Q: What chemical problem does this site on flavodoxin from Bacteroidota pose for a binder?

A: The site consists mostly of loops, where nonpolar and aromatic side chains lie among aspartates, histidines and backbone polar groups. A binder has to cover greasy surface without leaving the neighbouring polar groups cut off from water and unpaired. Every structure and binding effect discussed here is computed, not measured.

Q: The target sequence is: MIHYNMKKTALIFWPESGNVDNVANKIVERFNSDEIAKVSVRDVNDKILSECDNWIIGGSTVGSHVWEDADDSNKWHTFFKHLDEIDLSKKTVAFYGLGDQILYPHHFVDGLGVLQEEFEKRNAKITGQWPTDGYKFFESDGQKDGKFFGLALDEDNQDELTDERIDKWLSIIKKDFK

The starting design, a 64-residue minibinder, is: GLEELQAQLEALQATLKVLENRLSALKAAGDDSSEVARAIRQTKEELQETRSVARGIVKEMKAQ

Modelled complex:
């Protein structure tokens, strides 16, 4: 097992075995293996959370509404309760969110809004705002004033743009990561 | 059409939100919540069916 004091970045994601997980793999591939630890929300522990100064948090609905999966809401709720035990003021965090801007044009990546609220109220340093240019949604809790609170991705309607969006977004957040 | 399905998806999402709020209130009061839980399951099933039809239409539009 690689000693965690060498890994500065934790990529924390939910749910497993879908587009959020696939994007997590694409992101991890853009780091050296000793720089980043990929962990599902189900598997986070105090050691990873205390030792990593940089966090990437990935989700889809993130409990933003009572959506299709109560299990998803429970996993995020448990994770946010766990954060109450941690001082986030020294952490730099960035978010990515998945959504379907065509089927849900009034709720595109609302989960980014949940992440923003939960980390902002706990005084984390949030980075990685992303422009809404190039998207075709009407409304989103995940944006304010033309900026998403994190990287917005649409694997159903714009999957051909995902690699380019990840590359550009990582160049932005790595400037603020320690 | 797609616009009608988008509106139906939004209506089903709004219904689900109301039902989940009722479920939470019933549980906090210690009241029987089984009818609301059943309605939630039925609403989720209809939402899945509607989403499946809508995605079929979007897929056809992209194939043109």
């Amino acid at each position: 097992m690689i000693h965690y004091n060498m890994k500065k970045t934790a990529l924390i994601f939910w749910p497993e075995s879908g587009n959020v997980d696939n994007v997590a793999n694409k992101i991890v591939e853009r780091f050296n293996s000793d720089e980043i630890a990929k962990v599902s929300v189900r598997d986070v522990n105090d050691k990873i959370l205390s030792e990593c100064d940089n966090w990437i948090i990935g989700g889809s609905t993130v409990g933003s509404h009572v959506w299709e999966d109560a299990d998803d809401s429970n996993k995020w709720h448990t994770f946010f309760k766990h954060l109450d035990e941690i001082d986030l003021s020294k952490k730099t965090v960035a978010f990515y969110g998945l959504g379907d801007q065509i089927l849900y044009p009034h709720h595109f990546v609302d989960g980014l809004g949940v992440l923003q609220e939960e980390f902002e109220k706990r005084n984390a340093k949030i980075t990685g705002q992303w422009p809404t240019d190039g998207y075709k949604f009407f409304e989103s809790d995940g944006q304010k004033d033309g900026k998403f609170f994190g990287l917005a991705l649409d694997e159903d309607n714009q999957d051909e743009l995902t690699d380019e969006r990840i590359d550009k977004w990582l160049s932005i957040i790595k400037k603020d990561f320690k | 059409g797609l616009e009608e399905l988008q509106a139906q998806l939004e209506a089903l999402q709004a219904t689900l939100k109301v039902l989940e709020n009722r479920l939470s209130a019933l549980k906090a009061a210690g009241d029987d919540s089984s009818e609301v839980a059943r309605a939630i399951r039925q609403t989720k099933e209809e939402l899945q069916e509607t989403r499946s039809v809508a995605r079929g239409i979007v897929k056809e539009m992209k194939a043109q």

How are mutants compared?

A: Each is made from the best design so far, the template, and judged against it. Initially that is the starting design, which the prediction cannot place reliably on the target.

Q: What does L9I do in the binder's first helix?

A: It comes out behind in the prediction, so Leu9 stays. Isoleucine branches closer to the backbone and generally suits helices less well, but neither design has a dependable pose, so contacts cannot explain the result.

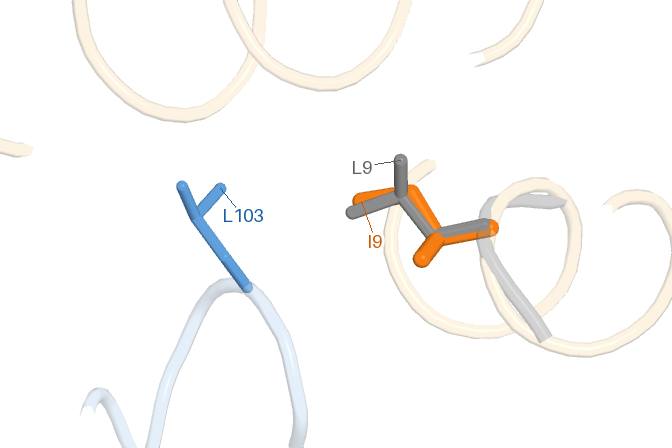
L9I near target Leu103, with the old binder laid onto the new pose, the old side chain gray, the new one orange and target residues blue. Dashes in these pictures mark polar contacts in a single prediction; the text counts only contacts that most of the models share.

Q: And V58R, in the second helix?

A: Predicted affinity decreases, and Val58 is kept. A small nonpolar side chain becomes long and positively charged, but the binder's placement remains too uncertain to blame any contact.

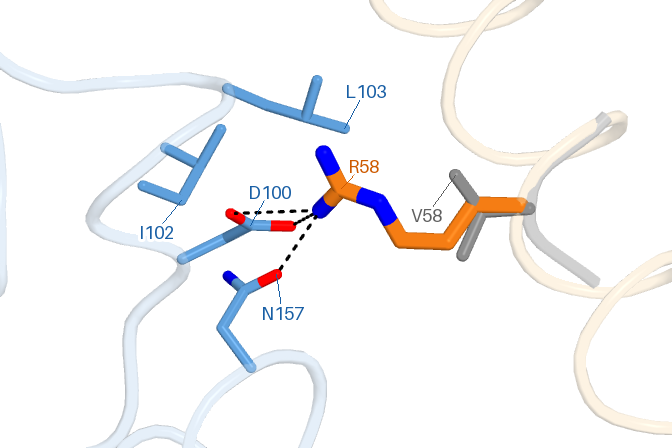
V58R with target Asp100, Ile102, Leu103 and Asn157, the old binder laid onto the new pose.

Q: How does Q6M fare in the first helix?

A: Computed binding goes down, so Gln6 remains. Methionine has similar reach but lacks glutamine's hydrogen-bonding amide. Without a trustworthy pose for either design, it is unclear whether that is the cause.

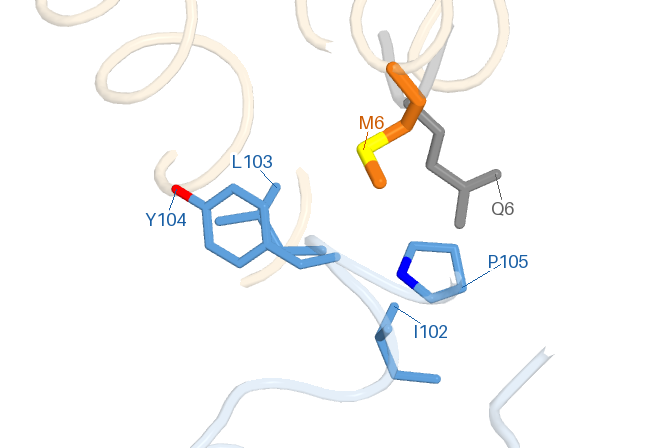
Q6M with target Ile102, Leu103, Tyr104 and Pro105.

Q: What about Q42E, in the second helix?

A: Predicted affinity is about the same, and the template stands. The new glutamate finds no consistent partner on the target, which may be why the added charge matters little.

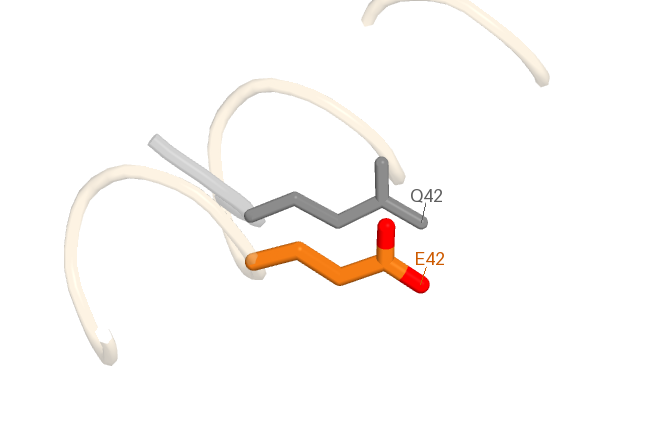
Q42E, with no target residue near enough to be drawn.

Q: Back at binder position 9, what does L9Y do?

A: It is predicted to destabilize the complex. Tyrosine brings a larger ring and a hydroxyl, but the binder still has no settled placement that could explain the loss. Leucine stays, preferred over both replacements.

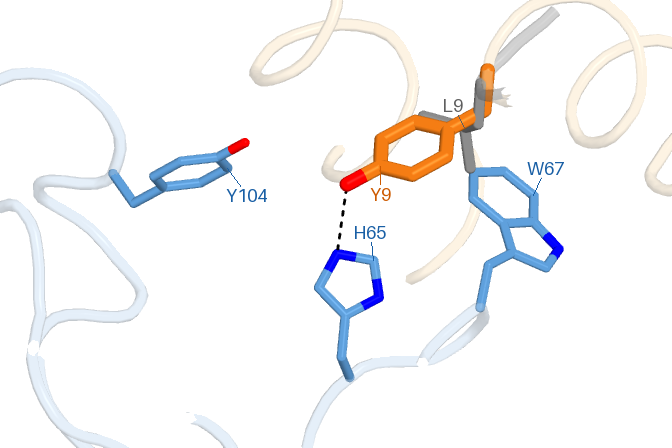
L9Y with target His65, Trp67 and Tyr104, the old binder laid onto the new pose.

Q: What happens with R51E, a charge reversal in the second helix?

A: This mutant comes out far ahead in the prediction and becomes the template. With Arg51 the binder could not be placed; now Glu51 rests against target Leu103 and Tyr104 and hydrogen-bonds to that tyrosine.

Adding an acid near a site with aspartates may seem odd, but the immediate neighbours probably matter more here. Glutamate offers methylene groups for packing and a carboxylate that accepts hydrogen bonds, whereas arginine is longer and its tip is a donor.

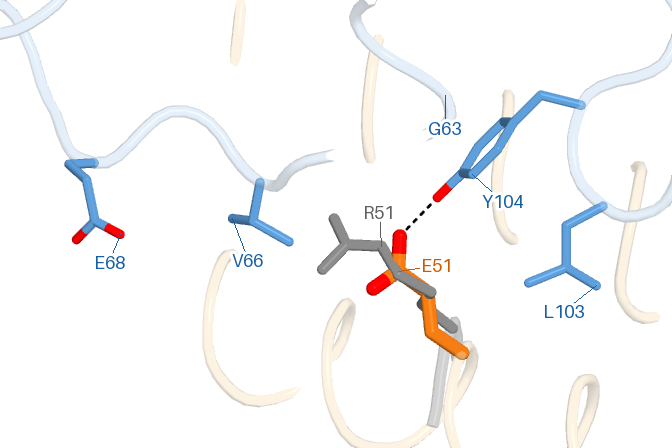
R51E with target Gly63, Val66, Glu68, Leu103 and Tyr104.

Q: How does K44R, on the same helix, compare?

A: Computed binding is essentially unchanged, so Lys44 is kept. The lysine only grazes target Asp69, and arginine only grazes target Val66. Elsewhere, binder Lys62 gains a hydrogen bond to target Asn157 while binder Gln13 loses one to target Tyr104, apparently with little net effect.

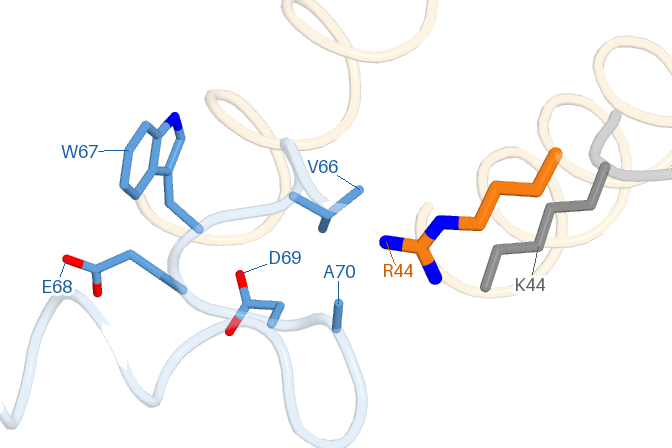
K44R beside the target stretch from Val66 to Ala70.

Q: And V58L, further along that helix?

A: Predicted affinity decreases, leaving Val58 in place. Both side chains lie against target Ile102, but with leucine the binder shifts. Binder Ala54 leaves target Leu103, and hydrogen bonds disappear between binder Gln13 and target Tyr104 and between binder Lys62 and the backbone of target Asn157. The extra bulk seems to be accommodated at the expense of contacts elsewhere.

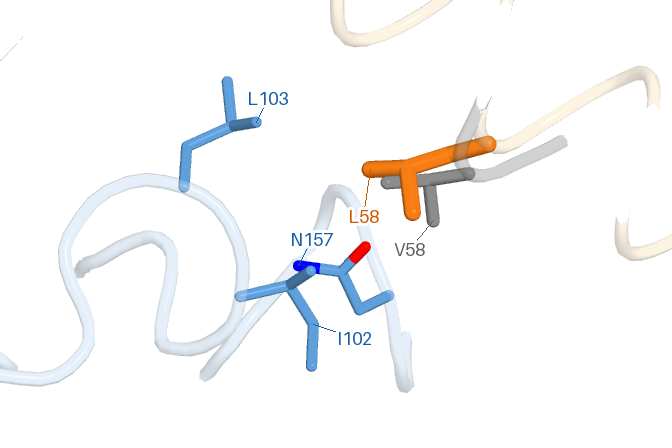
V58L with target Ile102, Leu103 and Asn157.

Q: What does the charge reversal E10K do in the first helix?

A: It comes out behind in the prediction and is dropped. Glu10 lies against target His107, whereas lysine holds no lasting contact, and the bond from binder Gln13 to target Tyr104 also goes. K44R loses that bond without a net penalty, so the missing histidine contact or the reversed charge is the likelier cause.

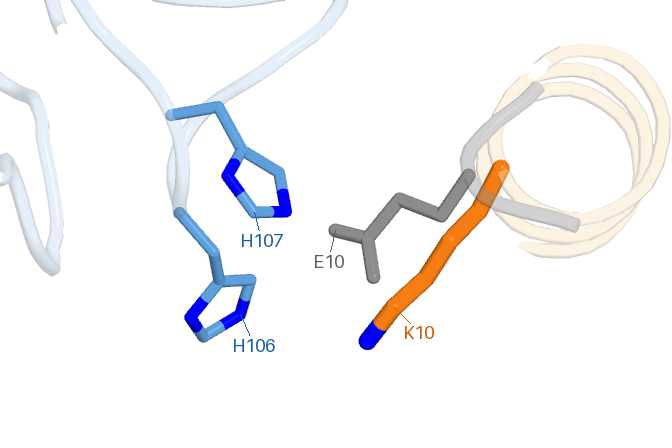
E10K with target His106 and His107.

Q: What about R55K, in the second helix?

A: The prediction puts it about level with the template, so Arg55 stays. Arginine forms salt bridges with target Asp100 and Asp156 and leans on target Leu103. Lysine keeps the Asp156 bridge and the leucine contact, which seems sufficient, even though binder Lys62 also loses its bond to the backbone of target Asn157.

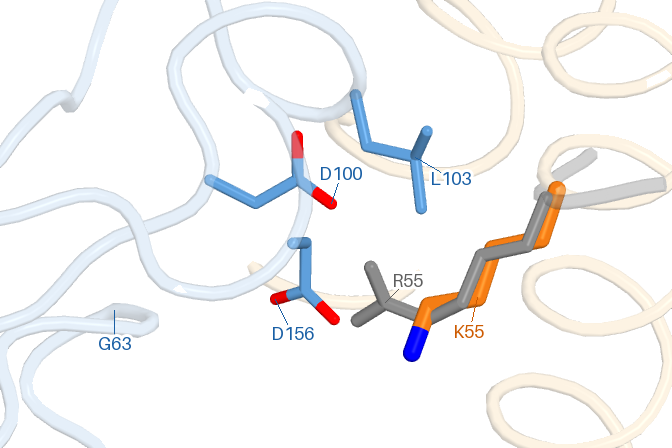
R55K with target Gly63, Asp100, Leu103 and Asp156.

Q: How does Q13L fare in the first helix?

A: It is predicted to stabilize the complex and joins Glu51 in the template. Gln13 hydrogen-bonds to the backbone of target Val62 and to target Tyr104, and also rests on that tyrosine. Leucine gives up both bonds and nestles against both residues. Binder Glu10 also gains a hydrogen bond to target His107, and binder Glu20 meets target Trp67.

Nonpolar packing plausibly pays better here, since an amide must surrender its bonds with water to make new ones at an interface.

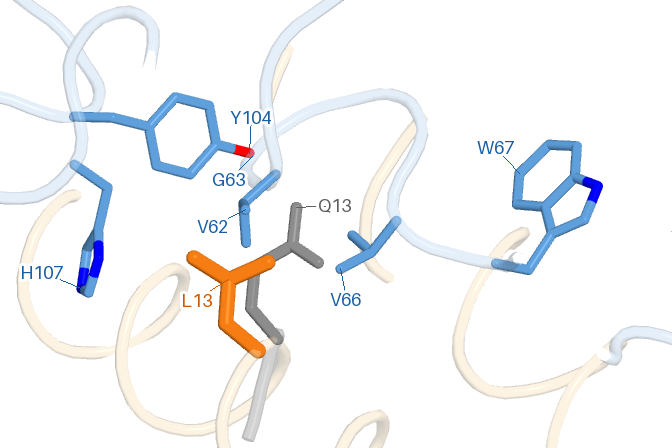
Q13L with target Val62, Trp67, Tyr104 and His107.

Q: And E20H, two turns further along?

A: Predicted affinity holds about steady, and Glu20 is retained. Histidine sits against target His65 in place of Trp67. Binder Leu13 picks up target Trp67 and binder Lys17 reaches target Val66, but binder Val58 comes away from target Ile102. This looks like an even exchange of contacts.

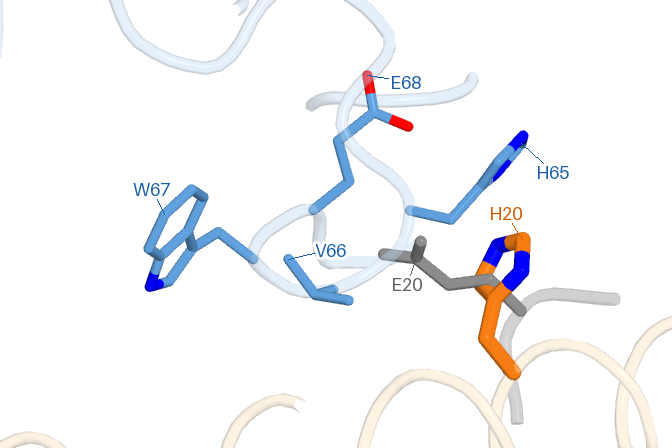
E20H with target His65, Val66, Trp67 and Glu68.

Q: What does E51A do in the second helix?

A: Computed binding goes down, so Glu51 stays. Alanine scarcely reaches target Leu103 and Tyr104 and cannot make glutamate's hydrogen bond; binder Glu20 also loses target Trp67. This suggests that R51E does more than remove an unsuitable arginine, with glutamate contributing interactions of its own.

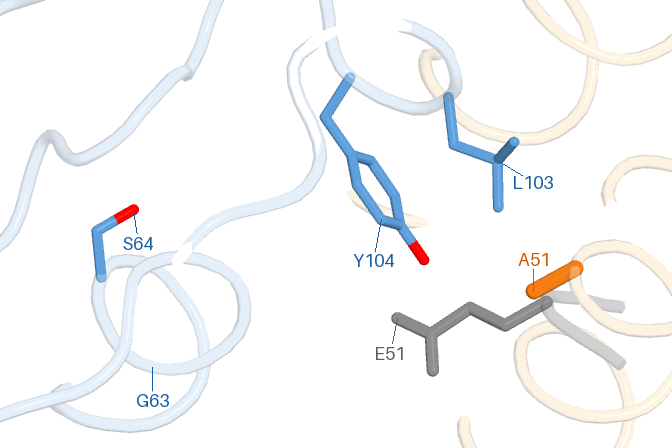
E51A with target Gly63, Ser64, Leu103 and Tyr104.

Q: What about L23F/L47M, with one change in each helix?

A: Predicted affinity increases, and both changes enter the template. In the first helix, Leu23 only brushes target Asp69 and Ala70, while phenylalanine settles onto Ala70. In the second, Leu47 skims target Gly63 and Tyr104, while methionine packs against Tyr104. Binder Glu20 also gains contact with target His65.

Both replacements reach further than leucine and may close gaps. Neither appears alone, so the credit belongs to the pair.

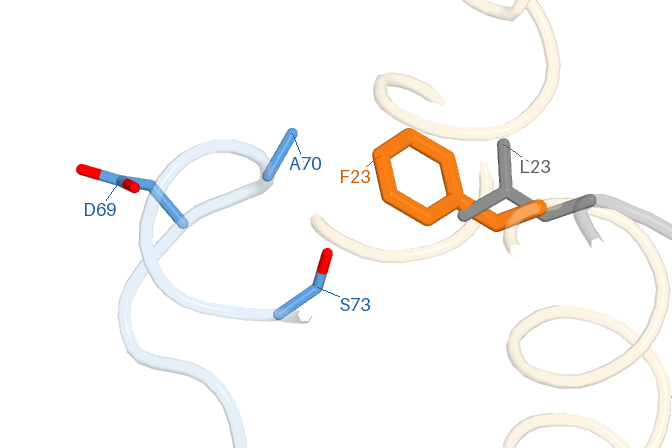
L23F, from the L23F/L47M mutant, with target Asp69, Ala70 and Ser73.

Q: How does M47I/E51Y, all in the second helix, compare?

A: It comes out far behind in the prediction, and neither change is kept. Isoleucine retains little of methionine's contact with target Tyr104. Tyr51 still covers target Leu103 and Tyr104, but hydrogen-bonds to target Asp100 instead of Tyr104. The binder shifts: its Phe23 leaves target Ala70, and its Arg55 trades the salt bridge with target Asp156 for hydrogen bonds to that residue's backbone and to target Asn157.

The bulky tyrosine may displace the helix, or the shorter isoleucine may leave it unsupported; this mutant cannot separate the two.

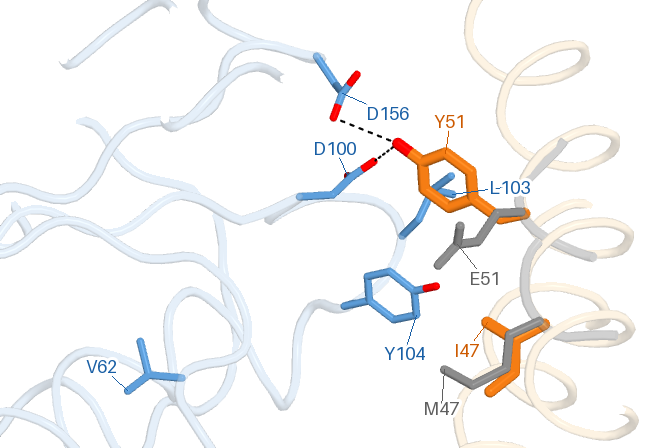
M47I/E51Y with target Val62, Asp100, Leu103, Tyr104 and Asp156.

Q: And R55M, on the same helix?

A: It is predicted to destabilize the complex greatly, so Arg55 remains. Arginine pairs with target Asp100 and Asp156 and lies along Leu103; with methionine, the binder can no longer be placed reliably. Since lysine is tolerated in an earlier template, the positive charge appears to be what a long neutral side chain cannot replace.

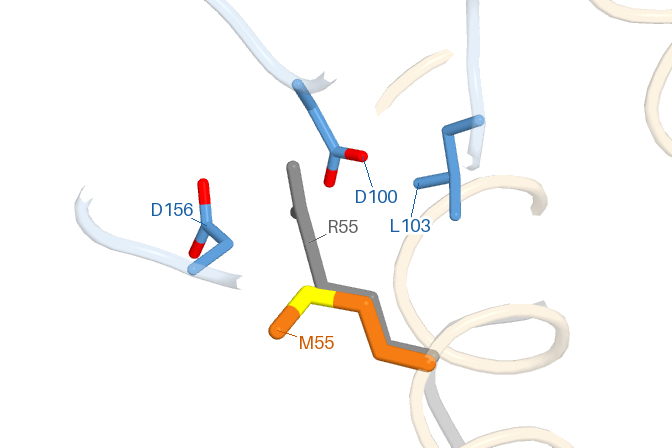
R55M laid onto the template's pose, with target Asp100, Leu103 and Asp156.

Q: What happens with V58F, a turn further on?

A: Computed binding goes down sharply, and Val58 is kept. Valine now makes only glancing contact with target Ile102, Leu103 and Asn157, yet phenylalanine leaves the binder without a dependable pose. Arginine, leucine and phenylalanine are all larger than valine and all fall behind, which suggests limited room. A light contact need not mean there is space to fill.

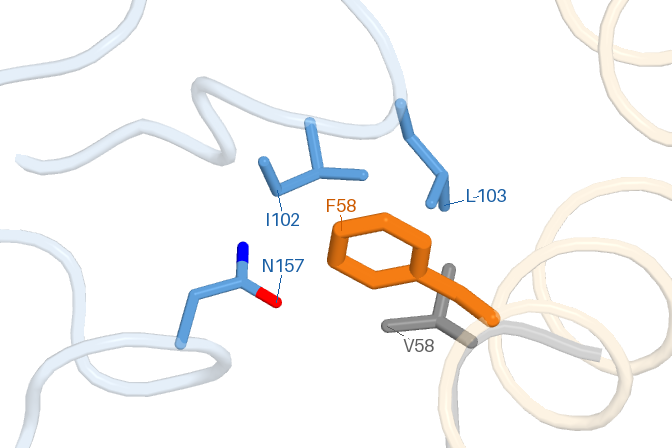
V58F laid onto the template's pose, with target Ile102, Leu103 and Asn157.

Q: What does K27R do in the first helix?

A: It makes no appreciable difference to predicted affinity, and Lys27 stays. Lysine has no regular target partner and arginine merely brushes target Asn74, consistent with a position at the rim of the interface.

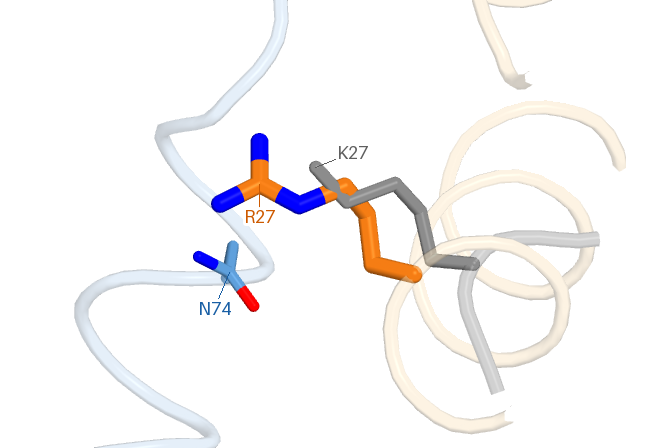
K27R with target Asn74.

Q: Which design is best overall?

A: The one carrying Q13L/L23F/L47M/R51E, which comes out far ahead of the start in the prediction and has a confidently modelled interface. Its sequence is: GLEELQAQLEALLATLKVLENRFSALKAAGDDSSEVARAIRQTKEEMQETESVARGIVKEMKAQ

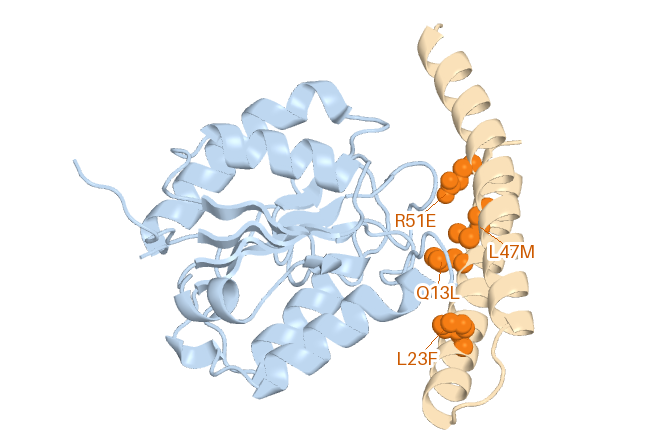
The final complex, with the target pale blue, the binder pale orange and the side chains changed by Q13L/L23F/L47M/R51E as orange spheres.

Q: So what does this target want from a binder?

A: The predictions favor close packing around target Leu103 and Tyr104. Binder Leu9 and Glu51 touch both, Ala54 covers the leucine, and Met47 covers the tyrosine. Binder position 51 does best with glutamate, which both packs and hydrogen-bonds to target Tyr104. Position 55 calls for a positive charge facing target Asp100 and Asp156, with arginine bridging both and lysine doing about as well.

Around that centre, they favor leucine over glutamine at binder position 13, which in the final model rests on target His107. They also favor Phe23, against target Ala70, together with Met47. Binder Gln6 bonds to the backbone of target Ile102, and binder Glu20 lies against target His65. The swaps at binder positions 20, 27, 42 and 44 matter little.

The predictions disfavor extra bulk at binder position 58, loss of the charge at 55, arginine or alanine at 51, lysine at 10, and the M47I/E51Y pair. They also count against methionine at 6 and isoleucine or tyrosine at 9, though those comparisons involve designs with no reliable pose.